# Recognition of a Vallitalea ubiquitin-like domain by a helical minibinder

A histidine on a loop marks this site on the ubiquitin-like domain-containing protein from Vallitalea. Beside it lie strands rich in aromatic side chains, and beyond those a helix bearing arginine and glutamates.

Target sequence: MASVKVILADHNEVISVDQSPVNASPIISSGDSIARTIRRLEEQDYDFEQFKQAGILGQSYQFVYIFINDDDDDELDVD

Starting binder, 69 residues: PSEKEEKRAILRKETKKLLAAAKQGLSDNKDLLAWLKKKGAKKSARKTRDTIKALKNAIKHEKEFLAAN

In silico complex, binder last:
């Protein structure tokens, strides 16, 4: 079962996360450092699939990060 | 001060906050890049270089705004 994280961030921090499944580890919250979040995802074997600029809102830049874990191993989602 | 000048001051203040955030994000992403290279994560390192480029561009534009305003 693939896990997908679609992360919206500003220059430095996570704004929001859209993910499938909804409880996929790791837990990512608004306000988290985006760079630390990326490291945590890499440590949990997510592949950094896409980076793109989502738009400019006034003076603010917004970015989209897409991570995928295609592993069928359930140990990351401890049941 | 006029309404226009007050709006400009607010926008300058917000841009200074964004500049500080972008500088912090750049520093953190440079640290991330170093870690990714050490780990051998070439795909993620390439994508992180794209993030760094985007942050450098944002810093440039924010600095230009502050210099002009």
């Amino acid at each position: 079962m693939a896990s997908v994280k679609v992360i919206l961030a500003d220059h430095n921090e996570v704004i929001s996360v859209d993910q499938s499944p909804v409880n996929a580890s790791p837990i990512i919250s608004s306000g988290d450092s985006i760079a630390r979040t990326i490291r945590r995802l890499e440590e949990q074997d997510y592949d950094f699939e896409q980076f793109k600029q989502a738009g400019i809102l006034g003076q603010s830049y917004q970015f989209v990060y897409i991570f995928i874990n295609d592993d069928d191993d359930d140990e990351l989602d401890v049941d | 001060p006029s309404e226009k000048e007050e709006k400009r001051a607010i926008l300058r203040k917000e841009t200074k906050k964004l500049l500080a955030a972008a500088k912090q994000g750049l520093s953190d992403n440079k640290d991330l890049l170093a870690w990714l290279k050490k780990k051998g994560a070439k795909k993620s390192a390439r994508k992180t270089r794209d993030t760094i480029k985007a942050l450098k561009n944002a810093i440039k534009h924010e600095k230009e705004f502050l210099a002009a305003n």

All structures and effects on binding described here are computed, so they are plausible estimates rather than measurements.

Both binder helices meet the histidine, target His11, through Leu18 and Ala22 on the first and Leu55 and Glu62 on the second. The first also runs along the target's helix, while the second covers its strands. Each variant is made from the incumbent, the best design so far, and compared with it.

## The face against the target's helix

For the N29G+L32Y+F65M variant, binding to the target probably deteriorates sharply. In the incumbent, binder Leu32 rests against target Ala35, Ile38 and Arg39, while binder Asn29 and Phe65 only graze the site. The variant has no reliable placement. Tyrosine may be too bulky here and glycine may loosen the helix, but their effects cannot be separated.

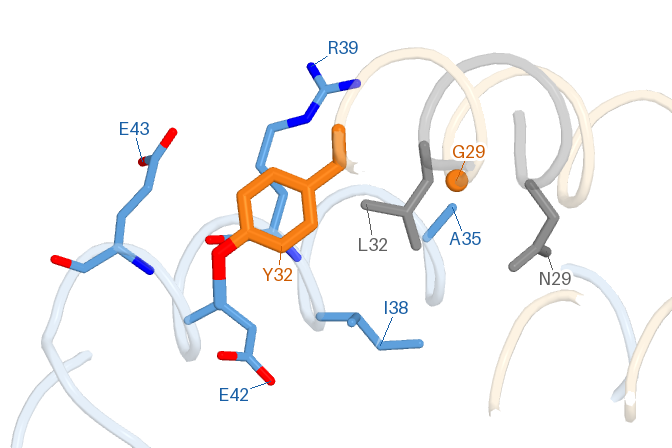
Binder mutations L32Y and N29G near target Ala35, Ile38 and Arg39, with old side chains gray, new ones orange and target residues blue. Dashes in these pictures mark polar contacts in a single prediction; the description keeps to bonds found in a majority of the models.

A21K+G25Q+L32P seems to diminish predicted affinity greatly. Binder Ala21 and Gly25 skim target His11 and Asn12, and both are replaced by long side chains. No dependable complex emerges. Proline is a reasonable suspect, since it removes the leucine side chain and cannot donate a helical hydrogen bond.

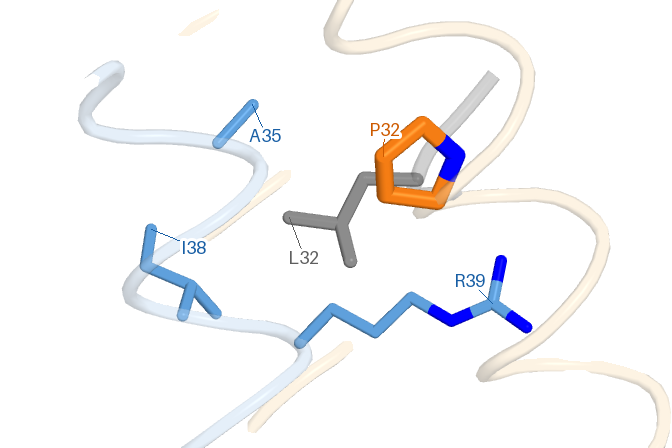
L32P, overlaid on the earlier design's pose, beside target Ala35, Ile38 and Arg39.

Given W35Q+H61W, the variant is expected to fall far short of the incumbent. Binder Trp35 lies across target Arg39, Glu42 and Glu43, whose charged tips sit on hydrocarbon stems that a broad ring can cover. Glutamine presumably covers less, although the new arrangement is uncertain and the replacement of binder His61, near target Tyr61, may contribute.

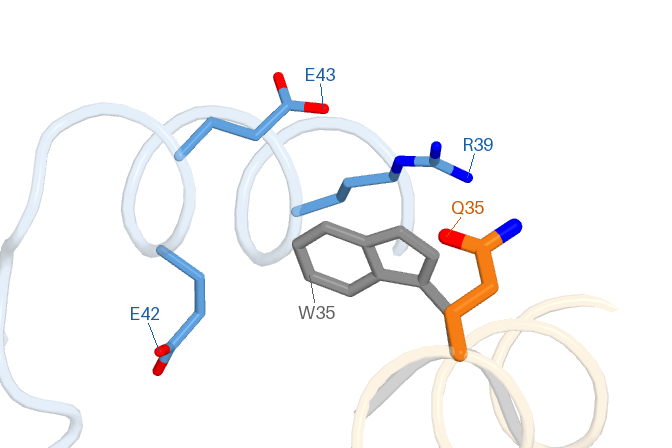
W35Q, superimposed on the earlier pose, with target Arg39, Glu42 and Glu43.

## Across the strands, helix and histidine loop

After Q24L+K47Y+T48F, modelled binding deteriorates severely. Binder Lys47 stretches along target Phe48, Glu49 and Gln50, whereas binder Gln24 and Thr48 make only glancing contact. Adding rings opposite an aromatic surface yields no convincing fit, perhaps because the second helix has too little clearance.

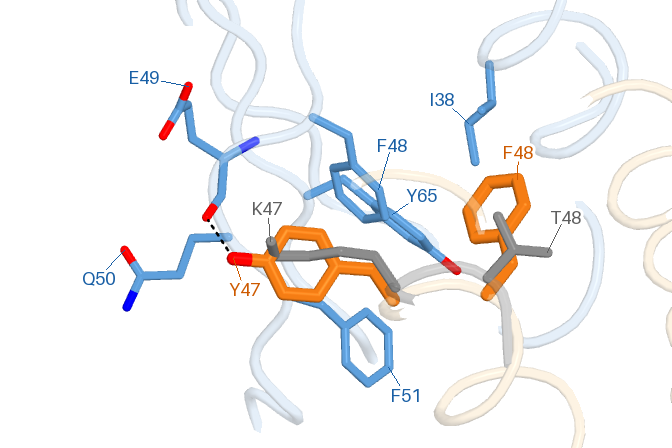
K47Y and T48F facing the target strand from Phe48 to Phe51.

For the A22L+D28Q+W35D variant, predicted affinity declines steeply. Binder Ala22 sits against target His11, and binder Asp28 brushes target Ser33 and Ala35. The new contacts are unresolved, but aspartate in place of the binder's tryptophan would put negative charge near target Glu42 and Glu43, plausibly trading packing for repulsion.

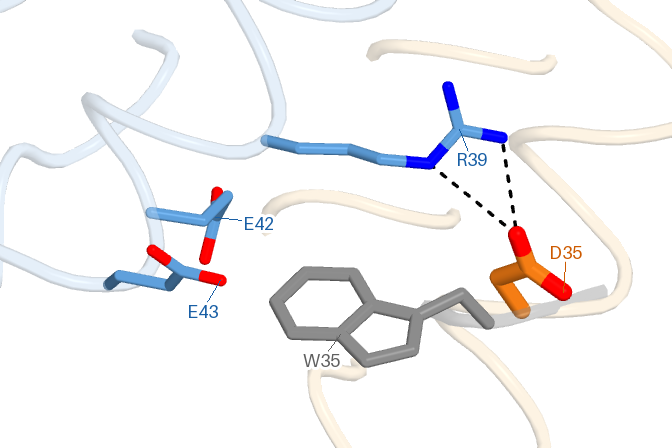
W35D opposite target Arg39, Glu42 and Glu43.

The G25Y+K47R variant is predicted to be a much worse binder than the incumbent. Arginine keeps the charge of binder Lys47 along the target strand, while tyrosine adds a whole ring where binder Gly25 approaches target His11 and Asn12. Crowding of that loop is possible, though there is no trustworthy pose to confirm it.

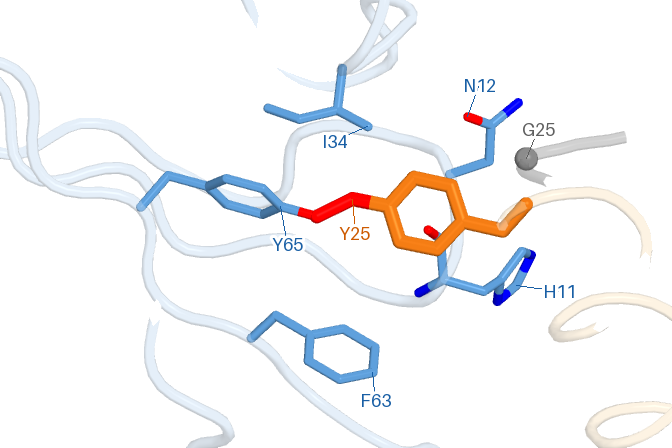
G25Y among target His11, Asn12, Ile34, Phe63 and Tyr65.

For the A22Q+N29W+L55T variant, binding probably weakens greatly. Binder Ala22 and Leu55 both give target His11 a nonpolar surface, and both become polar. Tryptophan also adds bulk where binder Asn29 just reaches target Ala35. Any of these could explain why the variant finds no well-defined position.

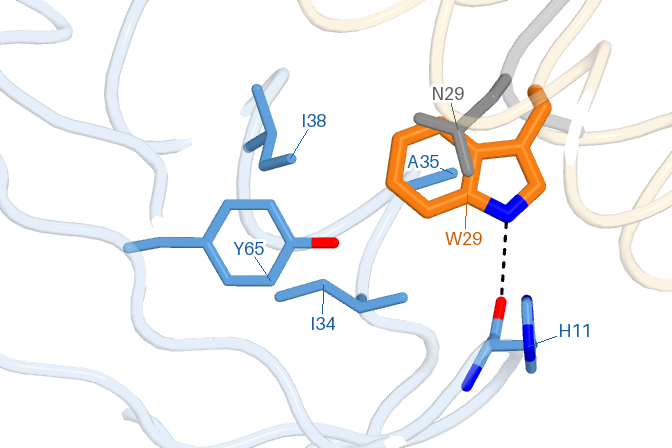
N29W with target His11, Ile34, Ala35, Ile38 and Tyr65.

A21G+W35Q appears to cut computed affinity substantially. Binder Ala21 has little contact to lose, so suspicion again falls on the removal of binder Trp35 from the target's helix. This remains an inference, because the complex is poorly defined and glycine could itself destabilize the binder's first helix.

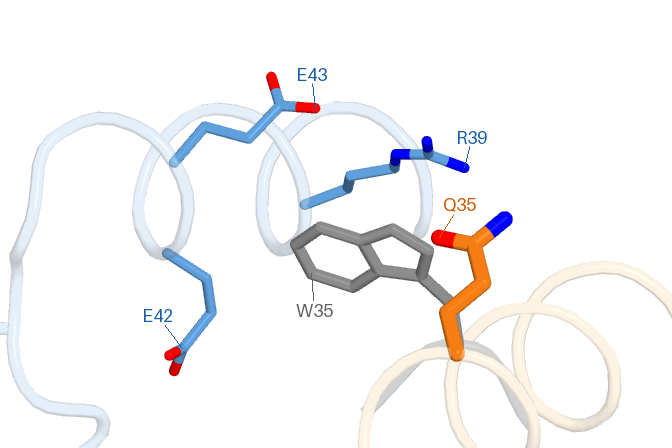
W35Q in this variant, placed on the earlier pose against target Arg39, Glu42 and Glu43.

Given A58F+E62K, the variant is expected to trail the incumbent by a wide margin. Binder Ala58 lies against target Tyr61, and binder Glu62 forms a hydrogen bond with target His11. Phenylalanine may overfill the alanine's space, and lysine reverses the charge beside the histidine. Neither can be positioned with confidence.

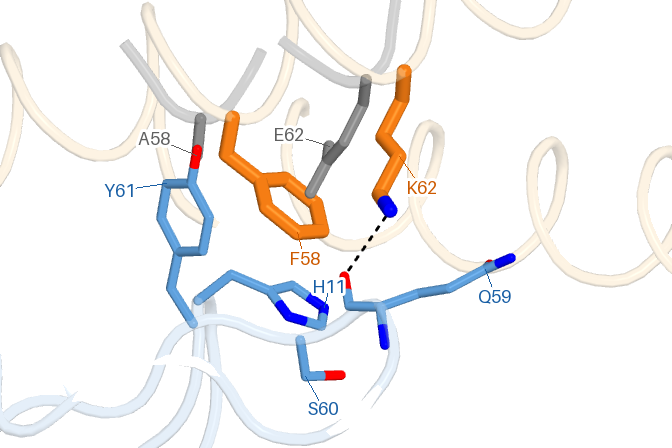
A58F and E62K near target His11, Gln59, Ser60 and Tyr61.

After W35K+K47E, predicted binding falls off sharply, leaving no credible pose. The binder gives up its tryptophan on the target's helix, and its Lys47 becomes an acid beside target Glu49. Lost packing and like-charge repulsion may both be involved, and offering lysine to the helix's glutamates does not rescue the combination.

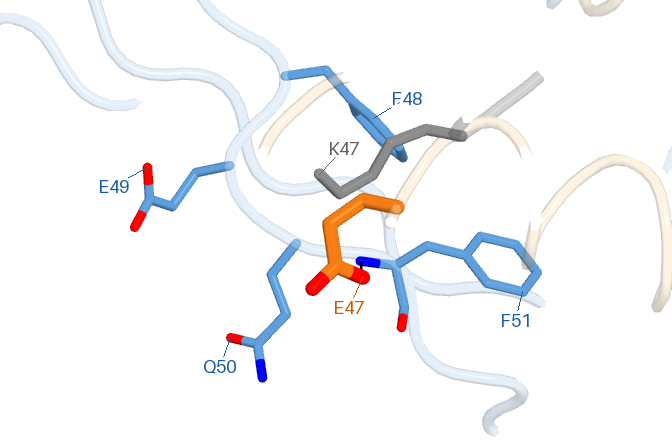
K47E alongside target Phe48, Glu49, Gln50 and Phe51.

## The aromatic surface of the strands

For the A41Y+K47W+T48W variant, modelled affinity declines heavily. Binder Ala41, in the loop between the helices, only skirts target Glu42, while binder Lys47 and Thr48 face target Phe48. The geometry is again uncertain, consistent with large rings obstructing this end of the interface.

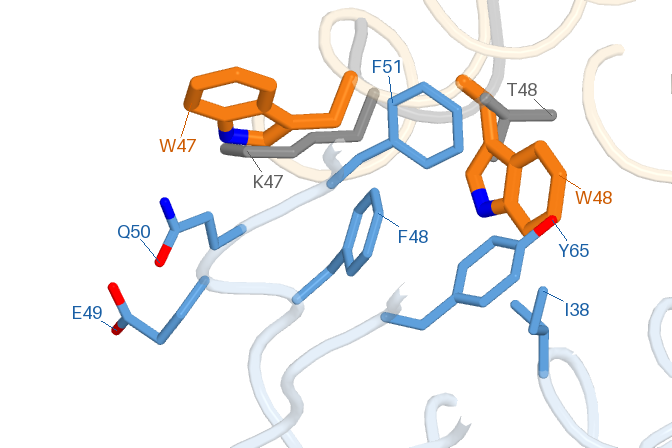
K47W and T48W near target Ile38, Phe48, Phe51 and Tyr65.

The D50E+A54F variant is predicted to be a worse binder than the incumbent, though the setback is less severe. Binder Asp50 touches target Phe51, and binder Ala54 nestles against target Phe51 and Phe63. A methyl group may suit that space better than a ring, but no secure pose shows this. The starting design remains the incumbent.

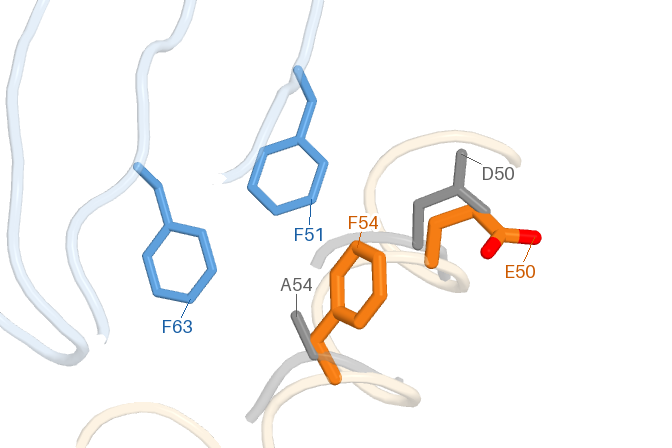
A54F and D50E beside target Phe51 and Phe63.

For the S44A+K47L+T51V variant, binding probably improves greatly. Binder Ala44 loses the serine's hydrogen bond to target Glu42 but stays against target Phe48. Binder Leu47 keeps the lysine's contacts along the strand without its charge. Binder Val51, with a methyl in place of threonine's hydroxyl, retains target Phe51 and adds target Tyr65.

The likely benefit is a less polar face of similar size, which costs less to strip of water when it covers the aromatic rings. No single mutation can take the credit, and all three pass into the new incumbent.

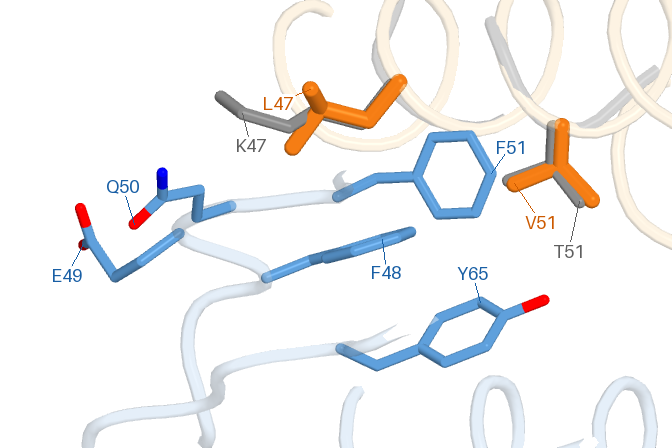
K47L and T51V against target Phe48, Glu49, Gln50, Phe51 and Tyr65.

A21N+V51F seems to lower predicted affinity markedly. The binder's new phenylalanine keeps the valine's partners and also reaches target His11 and Phe63, while binder Asn21 stays peripheral. Neighbouring contacts shift: target Phe51, for example, gains binder Leu47 but loses binder Ala54. The ring may disturb the seating of the helix, although the contacts alone do not explain so large a loss.

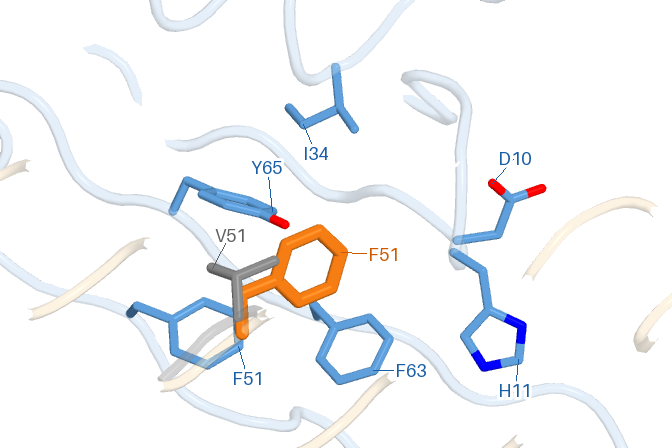
V51F among target His11, Phe51, Phe63 and Tyr65.

Given N29L+A44K+V51Y, the variant is expected to bind far less well than the incumbent. Binder Asn29 only fringes the target's helix, but binder Ala44 and Val51 lie directly on the aromatic surface. Lysine and tyrosine would bring both bulk and polar groups there, which may be why no clear binding mode appears.

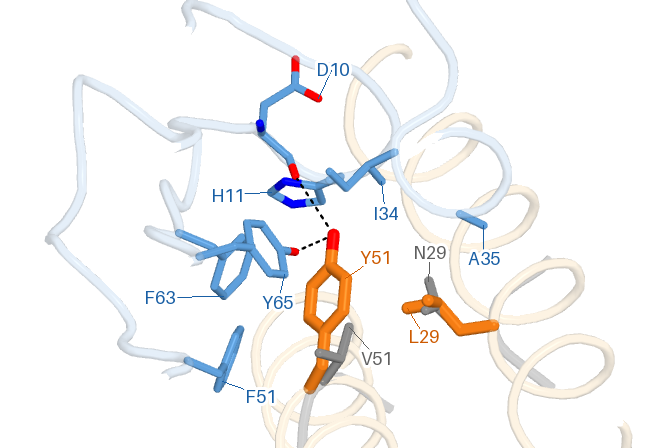
V51Y and N29L near target His11, Ala35, Phe51, Phe63 and Tyr65.

After V51I+E62N, computed binding improves. Binder Ile51 holds target Phe51 and Tyr65 and extends to target Phe48. Binder Asn62 exchanges the glutamate's hydrogen bond to target His11 for one to the backbone of target Gln59. The histidine gains a hydrogen bond with the backbone of binder Leu18 and contact with binder Ala58, and binder Lys43 bonds to the backbone of target Glu49. Binder Leu32 and Leu47 lose touch with target Ala35 and Glu49, respectively.

Isoleucine plausibly fills space that valine leaves open, but the rearranged hydrogen bonds may matter as much. Both mutations are carried forward.

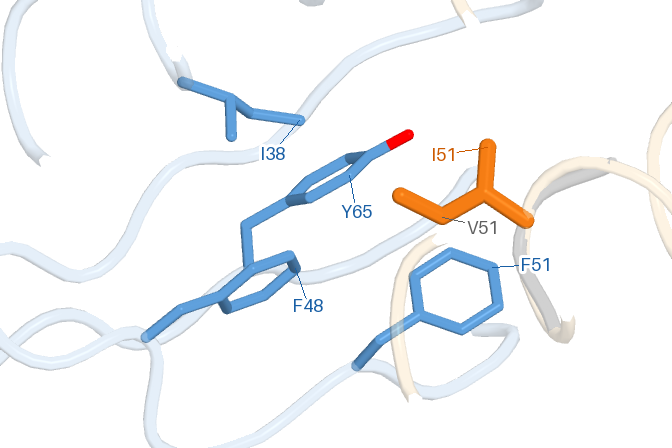
V51I with target Ile38, Phe48, Phe51 and Tyr65.

## The loops bearing target His11 and Gln59

For the L18F+A22T+L55I variant, predicted affinity drops steeply. All three new side chains still touch target His11, but the backbone hydrogen bond from binder position 18 disappears, as does the histidine's contact with binder Ala58. Target Gln59 loses both binder Thr15 and its hydrogen bond with binder Asn62. Binder Leu32 regains target Ala35, apparently without compensating. Extra bulk and branching near the backbone may spoil the fit around these loops, and the incumbent stands.

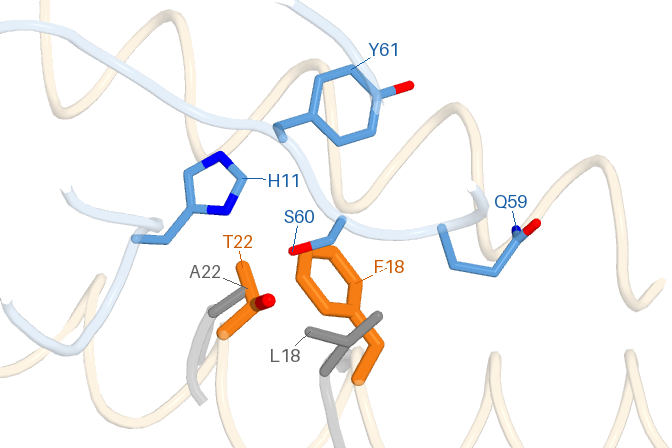
L18F and A22T beside target His11, Gln59, Ser60 and Tyr61.

## The whole interface

The best design overall carries S44A+K47L+T51I+E62N. It is predicted to bind far better than the starting design, and its interface is modelled with confidence.

Final binder sequence: PSEKEEKRAILRKETKKLLAAAKQGLSDNKDLLAWLKKKGAKKAARLTRDIIKALKNAIKHNKEFLAAN

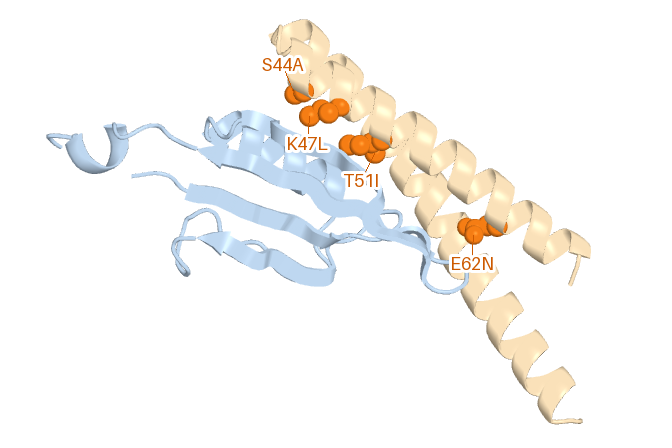
The final complex, with the target pale blue, the binder pale orange and side chains that differ from the start shown as orange spheres.

Over target Phe48, Phe51, Phe63 and Tyr65, the predictions favor small or medium aliphatic side chains: alanine at binder positions 44 and 54, leucine at 47 and isoleucine at 51. At the edge of this patch, binder Lys43 forms a salt bridge with target Glu49.

Along the target's helix, they favor keeping the broad ring of binder Trp35, flanked by binder Leu32 and Leu36, with binder Lys39 pairing with target Glu42. Around target His11, the preferred design keeps a close nonpolar lining of binder Leu18, Ala22, Leu55 and Ala58, while binder His61 and Asn62 offer hydrogen bonds to target Gln59. Binder positions 36, 39 and 43 are never varied, so their roles rest on modelled contacts alone.

The predictions disfavor variants that replace binder Trp35, put glycine or proline into the first helix, crowd the histidine loop, or add rings or charge opposite the aromatic strands. Because the mutations come in groups, these are patterns rather than rules for single residues. The most consistent is that this aromatic target surface is expected to prefer a closely fitted aliphatic partner to a bulkier aromatic one.